Q: The target is a CENP-V/GFA domain-containing protein from Tetrapyrgos nigripes: MTDSEIRKGSCLCGENTFTIKGDPSIYVICHCVNCQKVTGSAFMSNGLFKEEDVDLTGCKRFTVYADSANKSGRTVHRHFCSVCGSNLDIHPDPNYVKGVVSIPMALIEGFQDWTPNNEFCEETKCPFVKELVTKPAEASTYTTFLQGKNL

The starting design is a 92-residue minibinder: GEEELKKLIEEVKKAPPDEDPELVIKMYDVVKEMHEKGLISDEDFKKFSELVAKVLKKQVALMFGMFGDSDKKKLKKYFEELKELFLRLVNQ

Where do they meet?

A: Binder helices 2 and 3 lie against the target's helical stretch around Tyr142, Thr143 and Leu146. Helix 3 also reaches target strand residues Leu48 and Phe120, the following loop meets target Cys30, and helix 4 meets target Glu123. All structures and binding effects here come from a prediction model, not from laboratory measurement.

Q: In binder helix 3, Leu56 touches target Tyr142 and Thr143, while Phe64 nestles among target Leu48, Pro92, Val100, Val101 and Ser102. Does the Leu56Ala, Phe64His variant lose or gain affinity?

A: Neither, as predicted, so the start remains the baseline. Ala56 keeps target Tyr142, and His64 meets Leu48, Tyr96 and Phe145. New contacts may offset the lost packing.

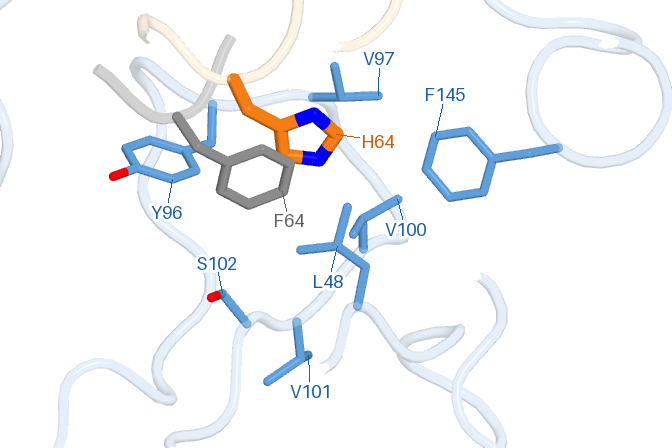
Phe64His, with the old side chain gray, the new one orange and target residues, including Leu48, Tyr96 and Phe145, blue. Each close-up shows one of several predicted models, with close polar atoms joined by dashes; the description keeps to bonds found in a majority of the models.

Q: Binder loop residue Leu39 has no stable target contact. Lys57, in helix 3, hydrogen-bonds to the backbone of target Glu119 and touches Phe120 and Tyr142. Are Leu39Lys and Lys57Met likely to make the binder stickier?

A: No, predicted binding is about unchanged. Lys39 also lacks a partner. Met57 loses the hydrogen bond but keeps both rings and adds target Asn118, suggesting that nonpolar packing can suffice here.

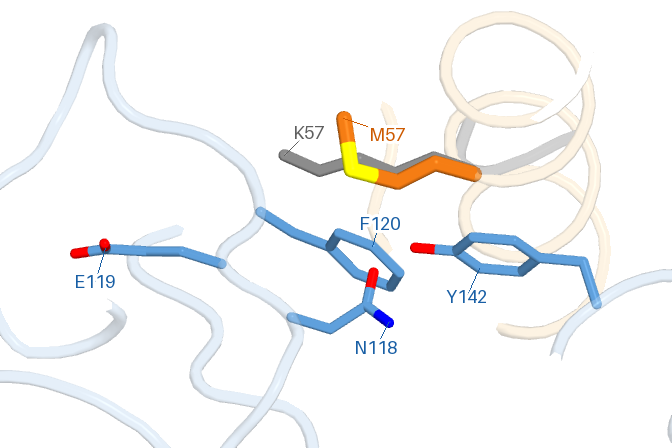
Lys57Met beside target Asn118, Glu119, Phe120 and Tyr142.

Q: In helix 3, binder Leu62 touches target Arg74, and Met63 touches target Val97, Leu146 and Leu151. Is Leu62Met with Met63Gln deleterious to binding?

A: No, it is neutral in the model. Met62 keeps Arg74 and adds a backbone hydrogen bond to target Ser72. Gln63 keeps Val97 and hydrogen-bonds to target Asn150, perhaps compensating for losing the leucines.

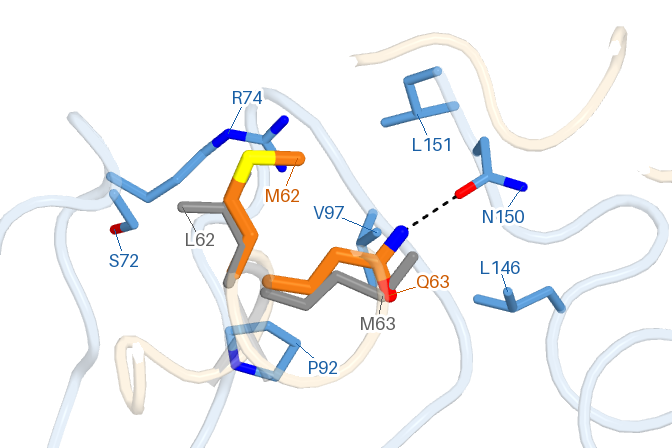
Leu62Met and Met63Gln near target Ser72, Arg74, Val97 and Asn150.

Q: Binder loop residue Met66 rests against target Cys30, Met44 and Phe120, that last shared with binder Lys57. How do Lys57Leu and Met66Leu affect the thermodynamic favourability of binding?

A: It is predicted to go down. Leu57 has the same partners as the tolerated Met57, which casts suspicion on Leu66. Yet Leu66 keeps methionine's partners, so the contacts offer no clear explanation.

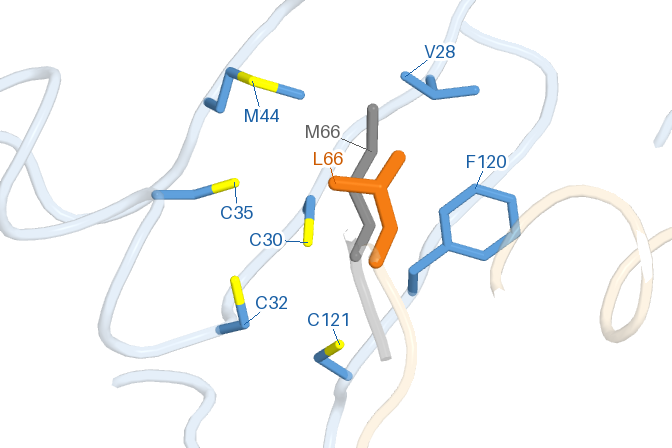
Met66Leu among target Cys30, Met44 and Phe120.

Q: Binder Phe64 occupies the pocket by target Leu48, and Asp71, in helix 4, grazes target Cys121. Do Phe64Ser and Asp71Phe lose or gain affinity?

A: Neither gain nor loss is predicted. Ser64 only brushes target Leu48, Val97 and Phe120, and Phe71 finds no lasting partner. The contacts don't explain why losing the ring at 64 is tolerated.

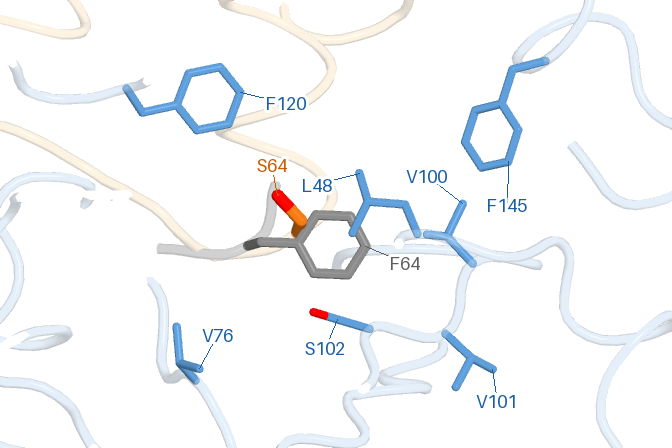
Phe64Ser with target Leu48, Val100, Ser102 and Phe120.

Q: Binder Val60, in helix 3, touches target Phe145 and Leu146, while loop residue Phe67 skims target Cys121. Are Val60Ile and Phe67Val likely to make the binder stickier?

A: Yes, it is predicted to be stickier, and both replacements enter the baseline. Ile60 contacts target Phe120, Tyr142 and Leu146, while Val67 settles against target Lys71 and Ser72. Isoleucine's extra carbon may fill hydrophobic space, and valine may fit the target loop better, but their contributions can't be separated.

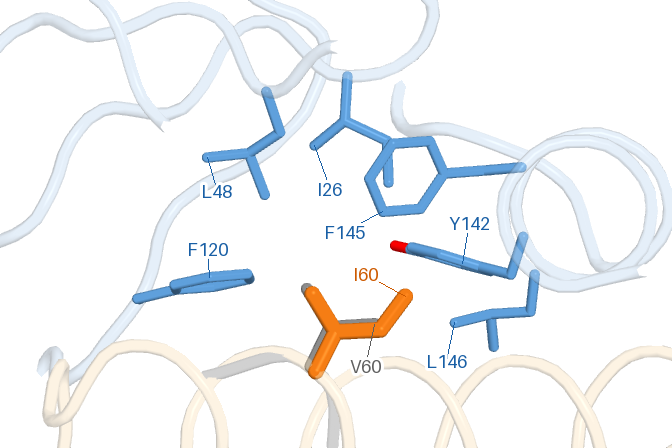
Val60Ile among target Phe120, Tyr142, Phe145 and Leu146.

Q: Binder Tyr28, in helix 2, lies on target Ala139 and Thr143, and Phe64 still fills its pocket. Is Tyr28Phe with Phe64Met deleterious?

A: Yes, deleterious in the prediction. Phe28 keeps both partners, whereas Met64 retains target Leu48, Pro92 and Val100 but loses Val101 and Ser102. Poorer filling may matter in this baseline, although serine's earlier tolerance makes that uncertain.

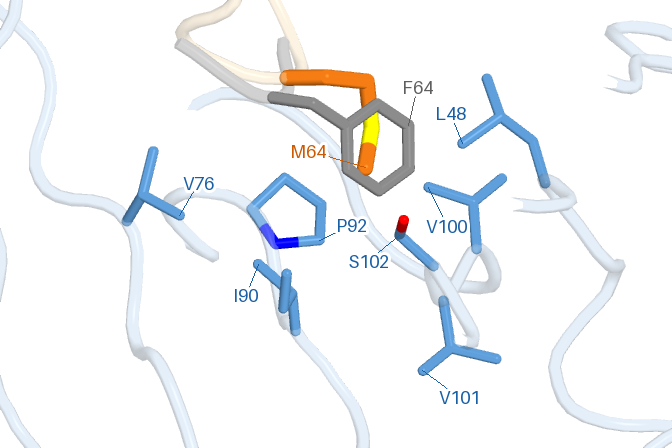
Phe64Met with target Leu48, Pro92, Val100, Val101 and Ser102.

Q: Binder Asp29, in helix 2, just reaches target Gln147, and Leu56 lies on target Tyr142 and Thr143. How do Asp29Asn and Leu56Ile affect the favourability of binding?

A: It is essentially unaffected in the model. Asn29 stays peripheral, and Ile56 keeps only Tyr142, as alanine does. That position's contact with Thr143 seems dispensable.

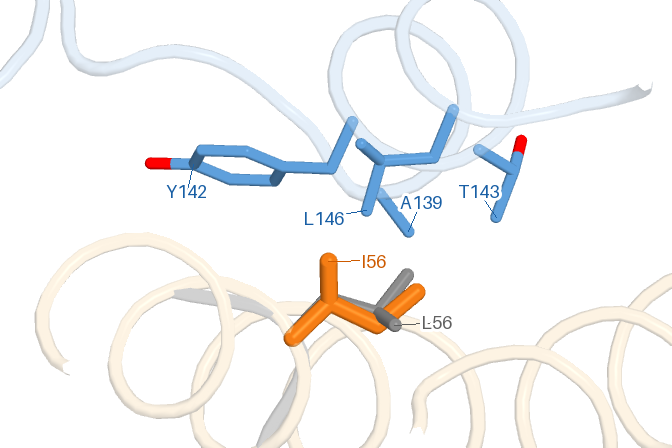
Leu56Ile beside target Tyr142 and Thr143.

Q: Binder Ile25, in helix 2, touches target Leu146, and Ala53, in helix 3, touches target Ala139 and Tyr142. Do Ile25Thr and Ala53Glu lose or gain affinity?

A: Predicted affinity stays about level. Thr25 shifts to target Thr143. Glu53 keeps its partners, adds target Glu138 and hydrogen-bonds to the Ala139 backbone. The neighbouring negative charge may cancel that bond's benefit.

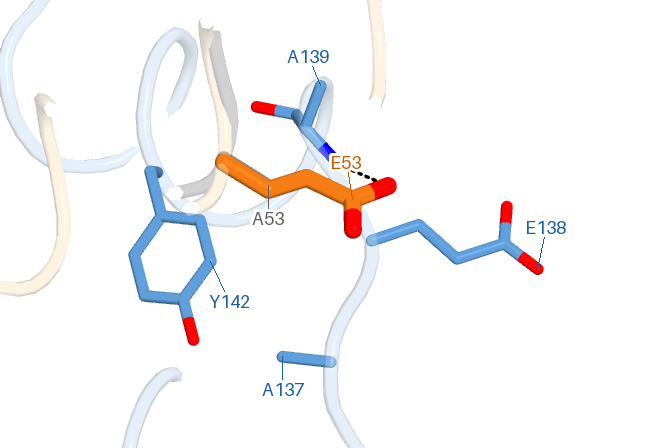
Ala53Glu near target Glu138, Ala139 and Tyr142.

Q: In the binder's loops, Glu19 forms a salt bridge with target Arg74, and Gly68 lightly touches target Lys71, Cys121 and Glu123. Are Glu19Asp and Gly68Lys likely to make it stickier?

A: No, it is expected to be less sticky. Asp19 keeps the bridge, and Lys68 lies against target Glu123, which loses its backbone hydrogen bond with binder Asp69. A positive charge near target Lys71 may unsettle the loop.

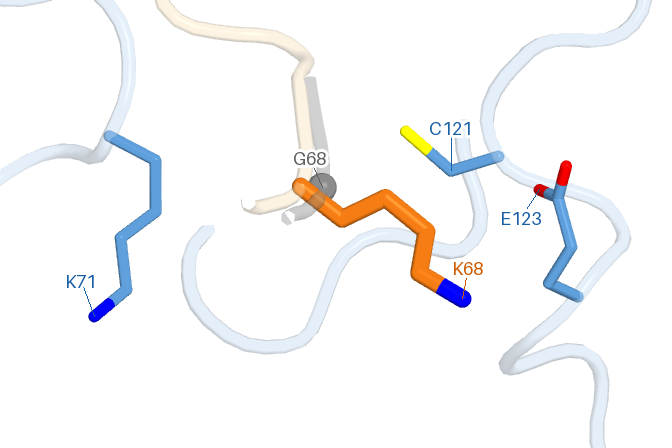
Gly68Lys with target Lys71, Cys121 and Glu123.

Q: Take binder Leu56, on target Tyr142 and Thr143, and Phe64, in the Leu48 pocket, again. Is Leu56Asn with Phe64Ile deleterious?

A: Yes, the predicted loss is large. Asn56 hydrogen-bonds to target Thr143 and touches Tyr142 and Leu146, while Ile64 reaches only Leu48 and Phe120. Packing around target Ala139 also recedes. A polar group amid hydrophobic neighbours, or a branched side chain fitting the pocket badly, could shift the helix.

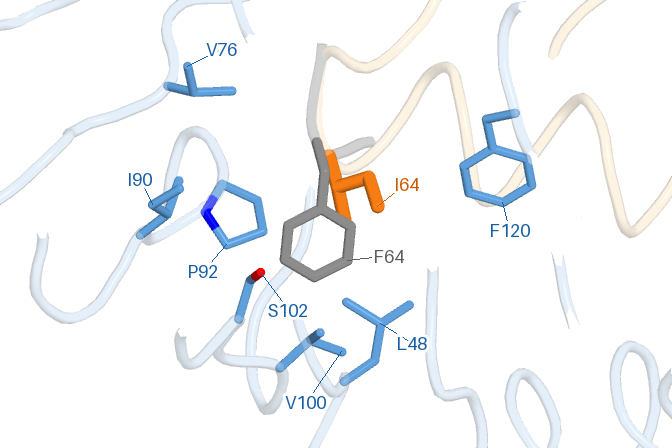
Phe64Ile among target Leu48, Pro92, Val100 and Phe120.

Q: Binder Tyr28 touches target Ala139 and Thr143, and Gly68 hardly reaches target Lys71, Cys121 and Glu123. How do Tyr28Glu and Gly68Glu affect thermodynamic favourability?

A: It goes up in the prediction, and both join the baseline. Glu28 hydrogen-bonds to target Thr143. Glu68 fits against target Cys32, Cys121 and Thr124, hydrogen-bonds to the Val33 backbone and forms a salt bridge with Lys71. A carboxylate plausibly suits this spot, since it can satisfy both a backbone amide and a positive charge, though Glu28 may share the credit.

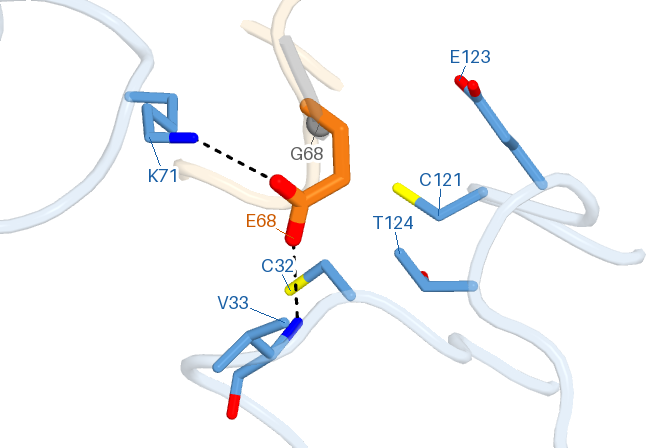
Gly68Glu with target Cys32, Val33, Lys71, Cys121 and Thr124.

Q: Binder Phe64 sits in the Leu48 pocket, and Val67 against target Lys71 and Ser72. Do Phe64Asn and Val67Ala lose or gain affinity?

A: They lose a great deal of predicted affinity. Ala67 keeps its partners, but Asn64 scarcely reaches target Leu48, Val76 and Ser102, and binder Glu68 loses its salt bridge. This baseline may depend on the ring more than the start does.

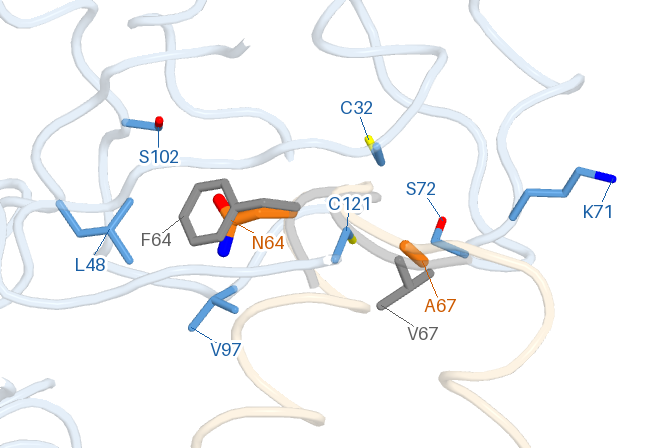
Phe64Asn and Val67Ala with target Leu48, Lys71, Ser72 and Ser102.

Q: Binder Glu68 bonds to target Val33 and Lys71, and Ser70, in helix 4, now hydrogen-bonds to target Glu123. Are Glu68Phe and Ser70Glu likely to make the binder stickier?

A: No, far less sticky, as modelled. Phe68 touches target Glu123 and Thr124 but cannot form glutamate's polar bonds. Glu70 has no stable contact, possibly because Glu123 repels it.

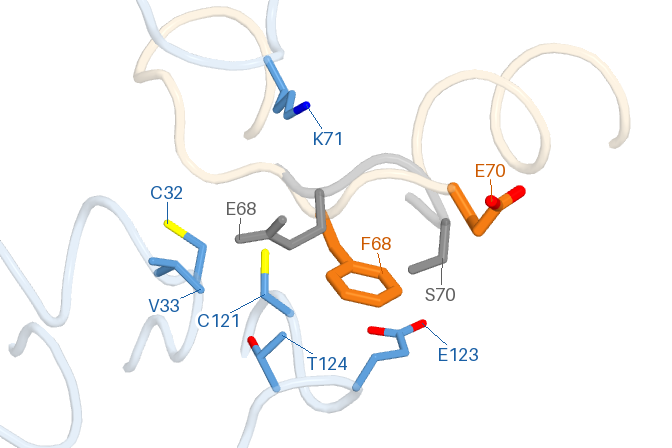
Glu68Phe and Ser70Glu near target Val33, Lys71, Glu123 and Thr124.

Q: Binder Leu56 now touches target Tyr142, Thr143 and Leu146, while Glu68 holds target Val33 and Lys71. Is Leu56Lys with Glu68Phe deleterious?

A: Yes, severely so in the prediction. Lys56 keeps those partners and hydrogen-bonds to the Thr143 and Leu146 backbones, but binder Glu28 loses Thr143. Phe68 again meets only target Glu123 and Thr124. As the shared replacement in two large losses, it is the likelier cause.

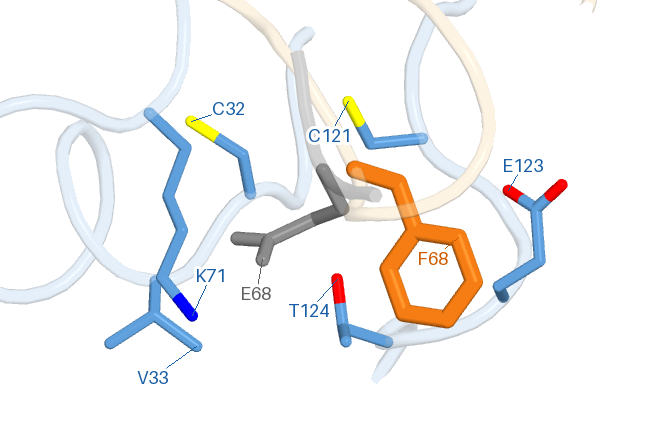
Glu68Phe beside target Val33, Lys71, Glu123 and Thr124.

Q: Binder Val67 rests on target Lys71 and Ser72, beside Glu68 and its bonds to target Val33 and Lys71. How do Val67Glu and Glu68Val affect the favourability of binding?

A: Computed favourability goes down. Glu67 touches target Asn70 and hydrogen-bonds to the Lys71 backbone, while Val68 meets Cys121 and Glu123. The salt bridge is gone, suggesting that the charge needs precise placement.

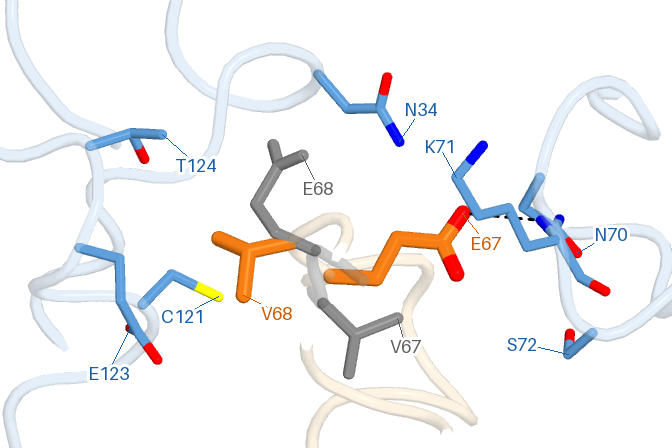
Val67Glu and Glu68Val with target Asn70, Lys71, Cys121 and Glu123.

Q: Binder Met66 now contacts target Val28, Cys30 and Phe120, and Ser70 bonds to target Glu123. Do Met66Ile and Ser70Asn lose or gain affinity?

A: Predicted affinity falls sharply. Ile66 keeps Cys30 and Phe120 but misses Val28, and Asn70 loses the hydrogen bond. Together with the leucine trial, this hints that position 66 prefers a long, unbranched chain, though neither trial isolates it.

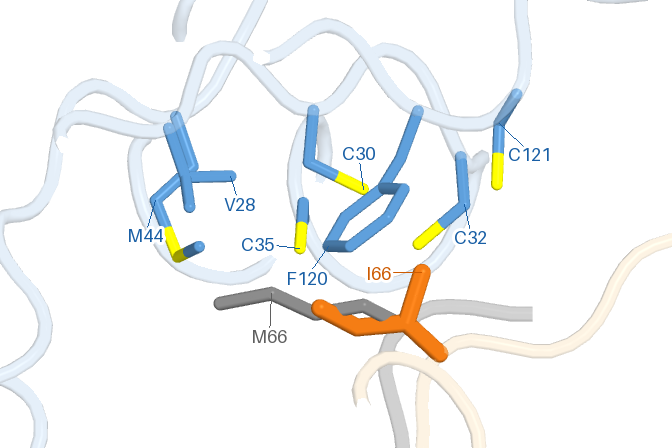
Met66Ile among target Val28, Cys30 and Phe120.

Q: Binder Asp71 now rests on target Cys121, which Glu68 touches while bonding to target Val33 and Lys71. Is Glu68Met with Asp71Pro likely to make the binder stickier?

A: No, it is predicted to be much less sticky. Met68 contacts target Cys32, Val33, Cys121, Glu123 and Thr124 without polar bonds, and Pro71 shifts to target Lys71. Packing alone may not replace the carboxylate, and proline may also distort helix 4.

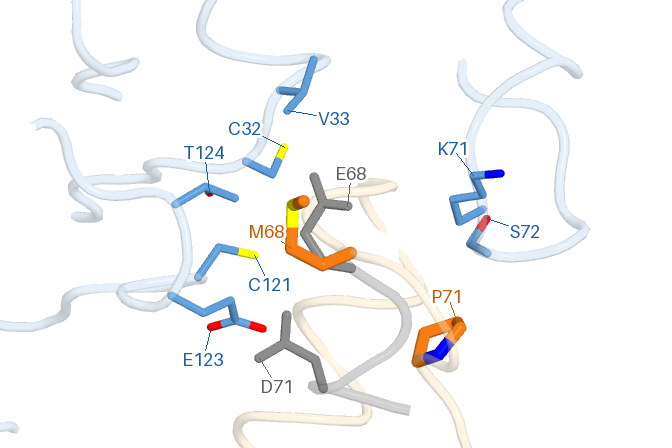
Glu68Met and Asp71Pro with target Cys32, Val33, Lys71 and Cys121.

Q: Which design is best overall?

A: The one carrying Tyr28Glu, Val60Ile, Phe67Val and Gly68Glu. It is predicted to bind far better than the start, with a confidently modelled interface: GEEELKKLIEEVKKAPPDEDPELVIKMEDVVKEMHEKGLISDEDFKKFSELVAKVLKKQIALMFGMVEDSDKKKLKKYFEELKELFLRLVNQ

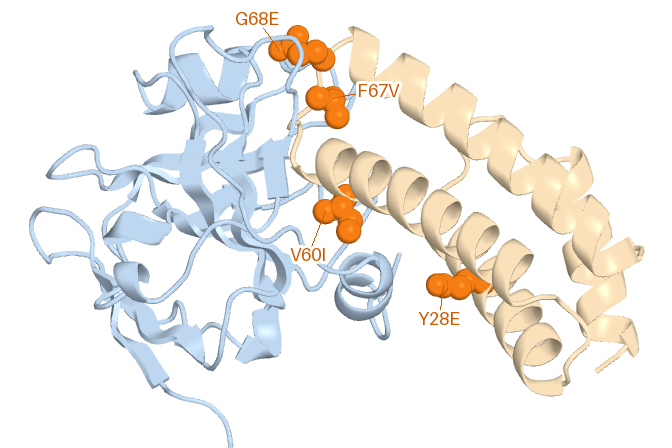
The final complex, with the target pale blue, the binder pale orange and the replaced side chains as orange spheres.

Q: What does this target want from a binder?

A: The predictions favor a hydrophobic face on helix 3, with Ile60 against target Ile26, Tyr142, Phe145 and Leu146, and Phe64 in the pocket by target Leu48. Variants with histidine or serine at 64 hold level in the starting design, but those with methionine, isoleucine or asparagine fall behind in later baselines.

In the following loop, they favor flexible Met66 against target Cys30 and Phe120, compact Val67 beside target Ser72, and Glu68 linking target Val33 and Lys71. Binder Glu28 and Ser70 add hydrogen bonds to target Thr143 and Glu123, respectively. Binder positions 53, 57, 62 and 63 appear more forgiving.

They argue against removing or moving the carboxylate at 68, branching at 66, and larger polar residues at 70, and less clearly against asparagine or lysine at 56 and proline at 71. Every trial pairs two replacements, so each preference for a single position remains an inference.